# Mutating a nanobody against a PilZ domain-containing protein

Target, a PilZ domain-containing protein: MHIGQDTQQRDDRRAHRKSVESTEPVINVITGLSMGHIGNMSRTGVMLIGATRPDSNAIYQIILPLPLKNGTTLNIEVGVQEQWHDQAASTDQYWVGYRIVAISDEDHARLQNWLELPE

Starting nanobody, numbered sequentially along the chain: QVQLVESGGGLVQAGGSLRLSCAASGYTFGNDPVGWFRQAPGKEREGVAAMVLGGSLTLYADSVKGRFTISRDKGKNTVYLQMDSLKPEDTATYYCAAYYTSDEVPVTRQWGQGTQVTVSS

Here is the predicted structure of the unmutated complex.
Amino acid sequence: MHIGQDTQQRDDRRAHRKSVESTEPVINVITGLSMGHIGNMSRTGVMLIGATRPDSNAIYQIILPLPLKNGTTLNIEVGVQEQWHDQAASTDQYWVGYRIVAISDEDHARLQNWLELPE
Amino acid sequence: QVQLVESGGGLVQAGGSLRLSCAASGYTFGNDPVGWFRQAPGKEREGVAAMVLGGSLTLYADSVKGRFTISRDKGKNTVYLQMDSLKPEDTATYYCAAYYTSDEVPVTRQWGQGTQVTVSS
């Protein structure tokens, strides 16, 4: 229980996000198919680029490939819910915003550590 | 609060050029995905140009390839759309969009209010 501490961090609310220059696809756990590539990401959400059109408000289980500076990839598994999608500049390509709705404690810690690494 | 303001629209003759600007306040584009969209009367909004993957990839609608160029000036916190060889079918309201996420808002799609481009024949 705490009071008032969140208001002191209002101007820094974007400090924990990264833009990603990864060629690794985001994989739908159920289908095994690509859902696109990470555009940017934070502790609470991820934008995918090049994805096929999602169903509105649908929930997906996905593998997010977080790139590391050593050239390897840290894969985390998250449940996400569609918030919006826009048709991108090319036909049949979408930009999709997902809210993270489920993540294991282990992968949550990995995500937190990854977000604090320099880009 | 985040605001995107487009400018640079106007009336221009076919074959002419315009440069649209999108300035952000309360938000820094950085390497976030950004795009230009347009909407003509009676039509759905469509993507025109985009800059993704930290700026390493630019995308264009087939109808504007070779004529339009998206760019970003990080120092001025501004995204541009250079439009050359304009055609009457490019007539539309043009919107910029920024796509970002934060600890408080999982995903955000922010639109500007739009700037009108009218191309006369």

All structures and binding effects here are computed, and would need confirming by experiment.

## 1. V107→Y

The binder's V107, in CDR3, rests against target G45, V46, W84, G97 and Y98. In the V107→Y variant, predicted recognition of the target is poorer than in the starting design, which remains the baseline. The mutant has no reliable pose; the ring may be too large for this site.

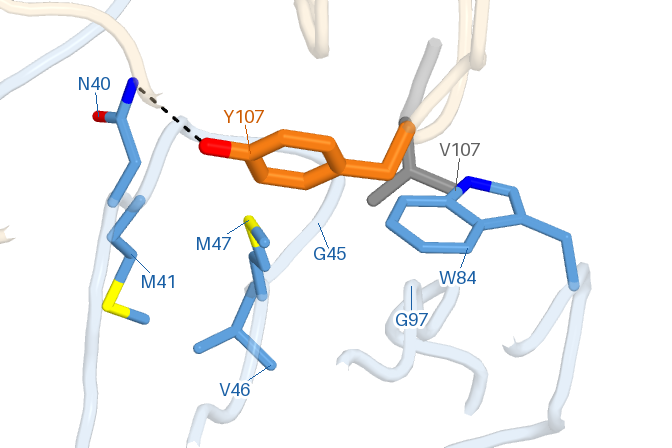
V107→Y near target G45, V46 and W84, with the old side chain gray, the new one orange and target residues blue. Only one of the repeated predictions is pictured each time, with dashes for its possible hydrogen bonds; the discussion ignores those that don't recur across predictions.

## 2. L53→D

In CDR2, L53 only grazes target V20, E21 and I38. L53→D likely makes the binder tighter and becomes the baseline. The aspartate lies against target E21, a like charge, so this contact does not explain the gain. Removing a poorly buried leucine may help.

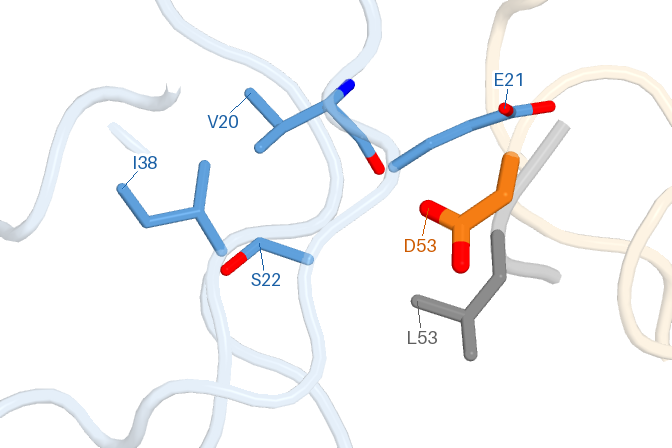
L53→D near target V20, E21 and I38.

## 3. D32→N + L59→I + Y99→I

D32 (CDR1) forms a salt bridge with target R17, and L59 (CDR2) brushes target A89. Y99 (CDR3) packs against target M47, W84 and W95 and hydrogen-bonds to target N40 and D86. If these mutations were made, binding would probably be compromised, so the baseline stays. The pose moves, and the salt bridge and the D86 bond disappear. Losing the charge or the tyrosine hydroxyl could each be responsible.

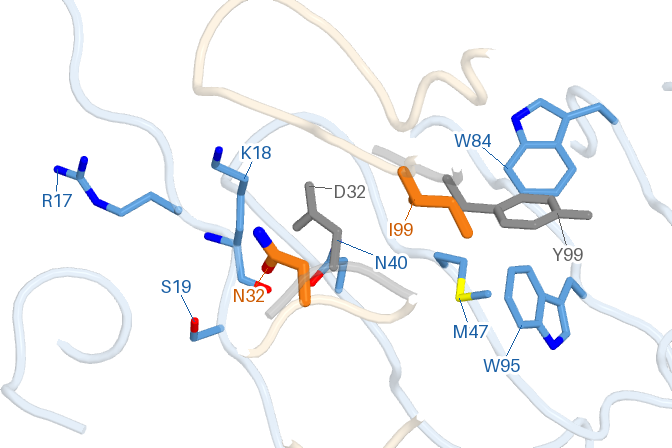
Y99→I + D32→N near target R17, N40, M47, W84 and W95.

## 4. E104→D + P106→G + T108→I

Within CDR3, E104 has no lasting contact, P106 leans on target T44 and R99, and T108 skims target W84. This mutant is probably tighter than the baseline and replaces it. In a shifted pose, the G106 backbone bonds to target S42 and T44, while D104 and I108 hardly engage. The binder's D32 trades its salt bridge for a bond to target N40. Glycine may let the loop settle closer, but its effect is not isolated.

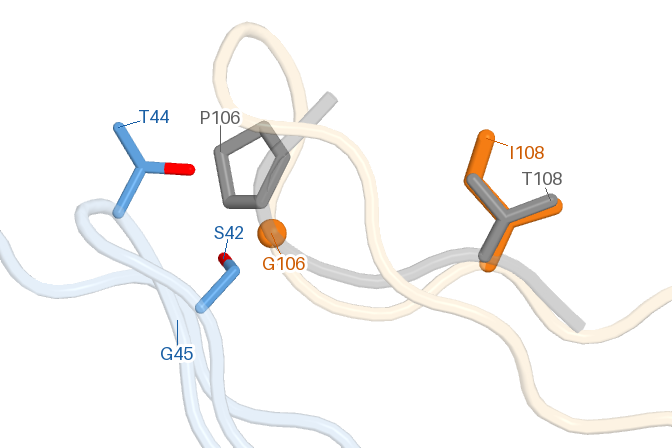
P106→G + T108→I near target S42, T44 and G45, with the old binder overlaid on the new pose.

## 5. G106→M

G106 holds target S42 and T44 through its backbone. Predicted affinity after G106→M stands far below that of the baseline, which is kept. No dependable pose emerges. The loop may need a backbone shape that glycine allows, or lack room for methionine.

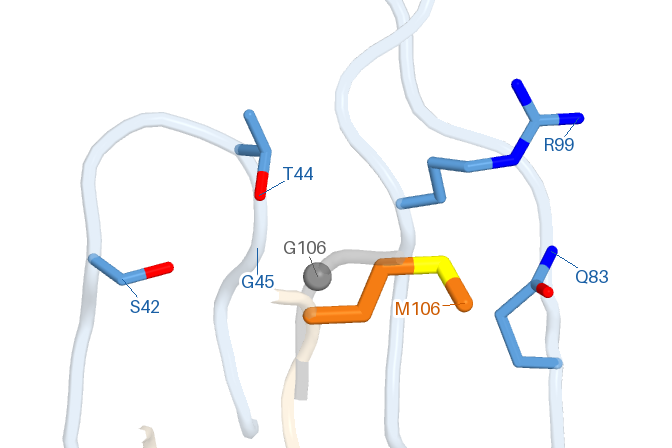
G106→M near target S42, T44 and R99.

## 6. P33→L + S56→Q + S102→Q

P33 (CDR1) sits against target N40, M47 and W95, and S56 (CDR2) grazes target G4. The S102 backbone (CDR3) bonds to target S42 and T44. Against the baseline, this set is predicted to leave a poorer binder, and it is dropped. The pose changes, L33 loses target N40, Q56 finds no stable partner and Q102 loses both bonds. The larger side chains may unseat the loops.

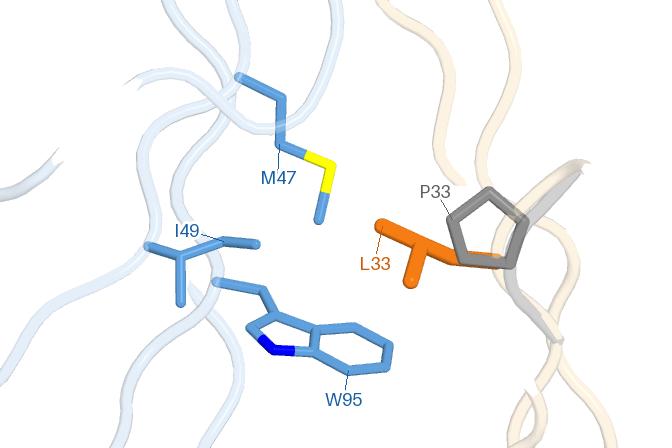
P33→L near target M47, I49 and W95, with the old binder overlaid on the new pose.

## 7. V107→A

V107 now touches target N40, V46 and M47, and its backbone bonds to target W84. In the V107→A variant, predicted recognition improves, giving a new baseline. As the pose adjusts, A107 nestles against target W84 and G97 and adds a backbone bond to target Q83. The binder's D32 regains its salt bridge with target R17. Together with the tyrosine result, this suggests that a small side chain lets the backbone approach the target's strand.

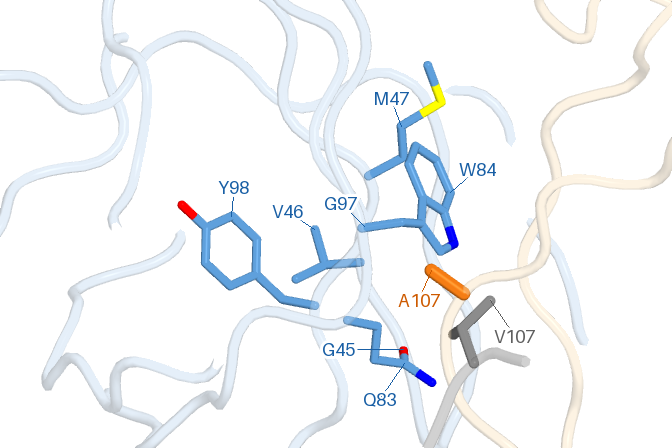
V107→A near target Q83, W84 and G97.

## 8. T101→P + A107→V + I108→L

T101 (CDR3) hydrogen-bonds to target N40 and S42 and also touches target M41, G45 and V46. A107 bonds to target Q83 and W84, and I108 skims the latter. These mutations likely make the binder looser and are discarded. P101 makes no hydrogen bonds, as suits a residue with neither hydroxyl nor backbone NH. V107 keeps its bonds but undoes a favorable mutation, so either change could contribute.

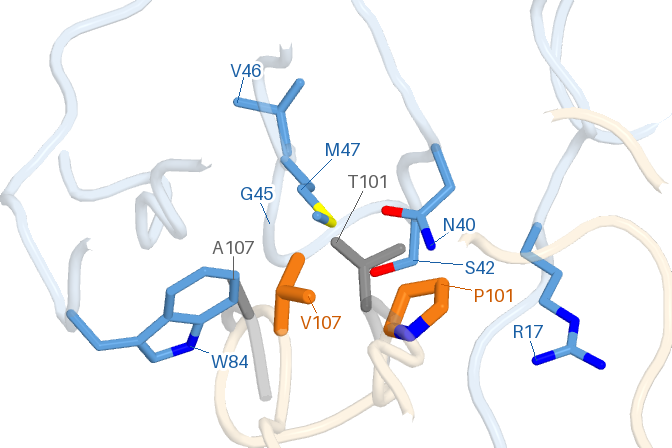
T101→P + A107→V near target N40, S42, V46 and W84.

## 9. T101→H

T101 bonds to target N40 through both backbone and side chain, and to the backbone of target S42. If T101→H were made, binding would probably be compromised, so threonine stays. Histidine still bonds to both residues, but the pose shifts and CDR1 loses bonds to target R17 and N40. The ring seems to fit locally at a cost elsewhere.

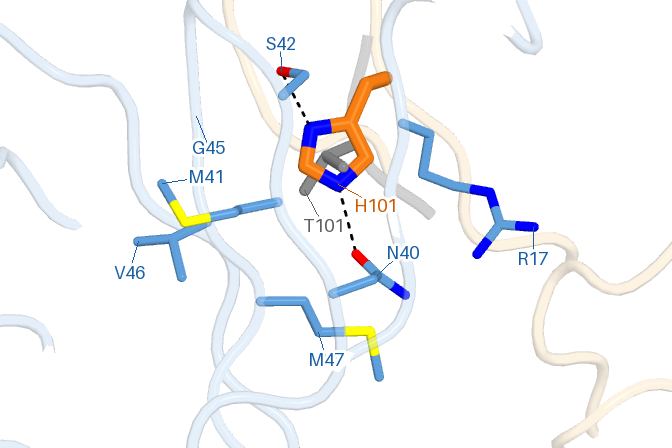
T101→H near target R17, N40 and S42.

## 10. Y100→F + T101→H + V105→D

In CDR3, Y100 lies against target R17, T101 bonds to target N40 and S42, and the V105 backbone bonds to target Q83. The combination is probably tighter than the baseline, and all three mutations are carried forward. F100 lies against target R14, and D105 keeps the Q83 bond. H101 bonds to target N40 and S42 and to the backbone of target A15 and G45, while CDR1 gains bonds to target R14 and S19. Since histidine alone was unfavorable, one or both accompanying mutations apparently matter.

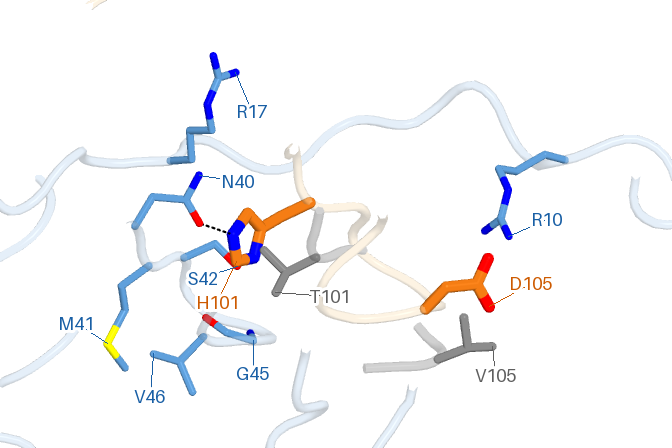
T101→H + V105→D near target R10, R17, N40, S42 and G45.

## 11. Y27→D + D53→N + D103→E

Y27 (CDR1) rests on target R17, and D53 now hydrogen-bonds to target H37. D103 (CDR3) bonds to the backbone of target R13 and pairs with target R43. Predicted affinity after these mutations stands below that of the baseline, which is retained. D27 gains salt bridges with target R14 and R17, E103 keeps both interactions, and N53 loses the H37 bond. Exposed salt bridges often repay little and may not offset the losses.

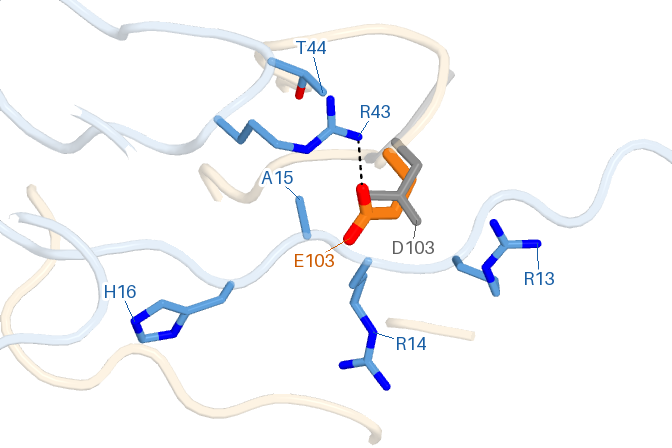
D103→E near target R13, A15 and R43.

## 12. P33→I

P33 fits against target G39, M47, I49 and W95. P33→I is predicted to leave a much poorer binder than the baseline and is rejected. Isoleucine reaches only M47 and W95 of these, and CDR1 rearranges around target R14 and R17. Like leucine earlier, it may lack the compact, rigid shape that seats this loop.

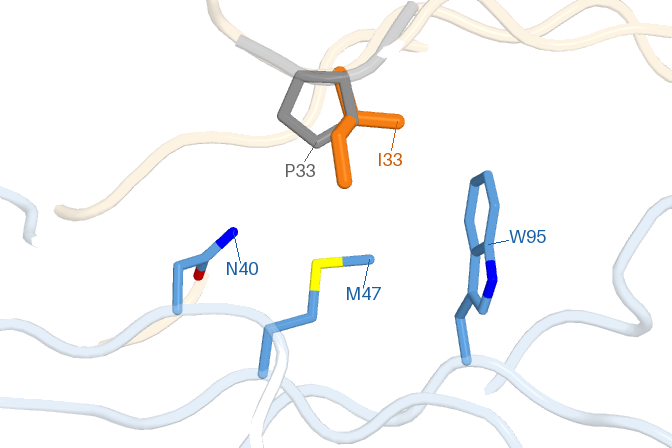
P33→I near target N40, M47 and W95, with the old binder overlaid on the new pose.

## 13. A50→V + H101→Q + S102→Q

A50 (CDR2) touches target W95, H101 bonds to target A15, N40, S42 and G45, and the S102 backbone bonds to target T44. In this variant, predicted recognition is far poorer, and the baseline is unchanged. The pose shifts, V50 adds contact with target A89, Q101 loses the A15 and G45 bonds, and Q102 loses its bond. A disturbed CDR3 is a plausible cause, though no single mutation can be blamed.

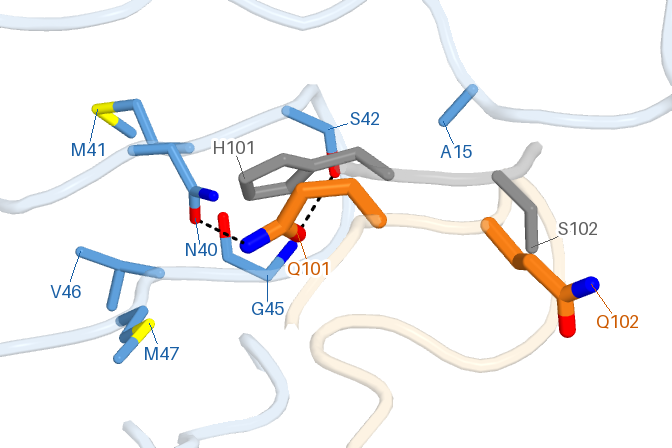
H101→Q + S102→Q near target A15, N40, S42 and G45.

## 14. S102→L

The one steady contact of S102 is its backbone bond to target T44. S102→L likely makes the binder much looser, so the baseline stands. Leucine keeps that bond and touches target R13, yet CDR1 gives up contacts with target R17 and shifts toward target R14. Serine may help shape the loop, an effect its direct contacts would not show.

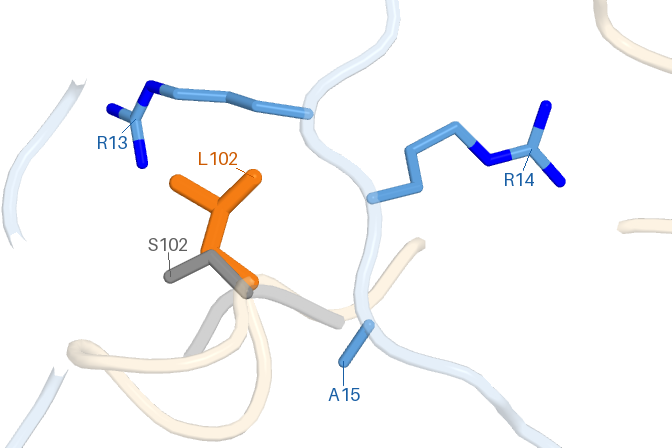
S102→L near target R13, R14 and A15.

## 15. H101→P

H101 ties target A15 to the stretch around target N40, S42 and G45. If H101→P were made, binding would probably be compromised, so histidine is kept. Proline still touches target R17, N40, M41 and S42 but forms no hydrogen bonds. As in mutant 8, packing alone seems insufficient here.

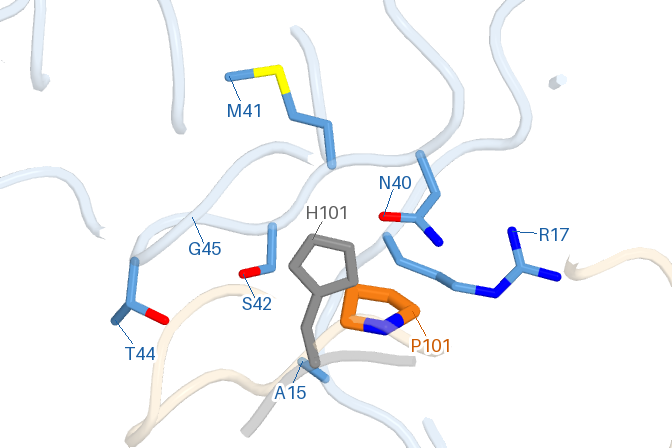
H101→P near target A15, N40, S42 and G45.

## 16. S102→G

S102 bonds through its backbone to target T44. S102→G is probably far looser than the baseline and is not adopted. The bond survives, but CDR1 again loses contacts with target R14 and R17. Both larger and smaller replacements fare badly, so bulk alone is not the explanation; serine's small polar side chain may steady the loop.

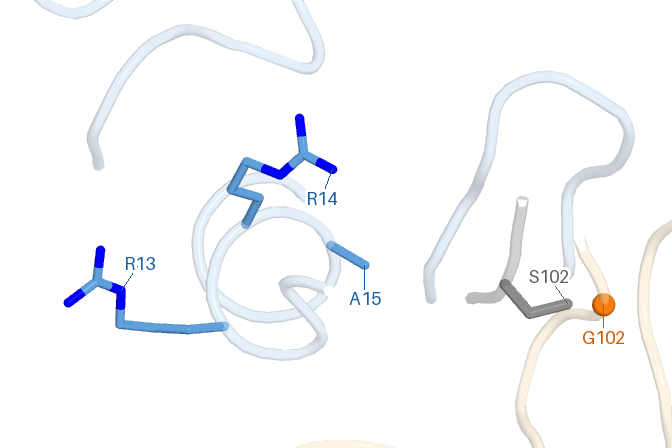
S102→G near target R13, R14 and A15.

## What this target wants from a binder

The best design overall is mutant 10, with a confidently modelled interface and predicted binding far better than the start.

Its sequence: QVQLVESGGGLVQAGGSLRLSCAASGYTFGNDPVGWFRQAPGKEREGVAAMVDGGSLTLYADSVKGRFTISRDKGKNTVYLQMDSLKPEDTATYYCAAYFHSDDDGAIRQWGQGTQVTVSS

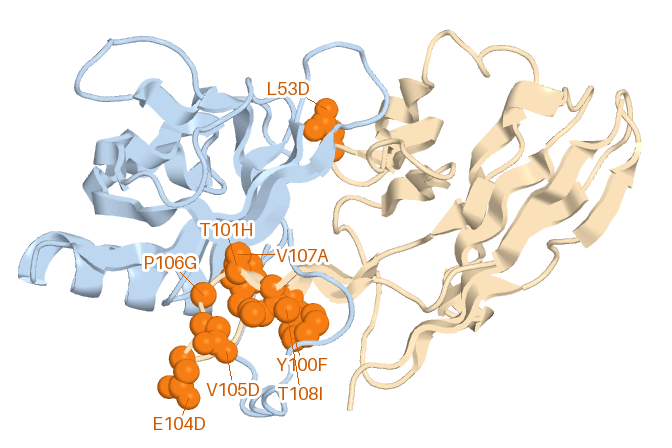
The final complex, with the target pale blue, the binder pale orange and side chains that differ from the start as orange spheres.

The predictions favor covering the target's hydrophobic M47, I49, W84 and W95 with the binder's compact P33, A50 and V52 and aromatic Y99. Around that patch, the binder's D32, D103, D104 and R109 pair with target R17, R43, R13 and D86, respectively, and its D53 bonds to target H37.

In CDR3, they favor a hydrogen-bonding side chain at 101 facing target N40 and S42, with histidine preferred only in the design that also has F100 and D105. They also favor serine at 102, glycine at 106 and alanine at 107, whose backbone bonds to target Q83 and W84.

They disfavor large side chains at binder positions 106 and 107, proline at 101, and replacing P33 or S102. A mutation that keeps its own contacts can still be predicted to weaken binding, often as CDR1 loses its hold on target R17.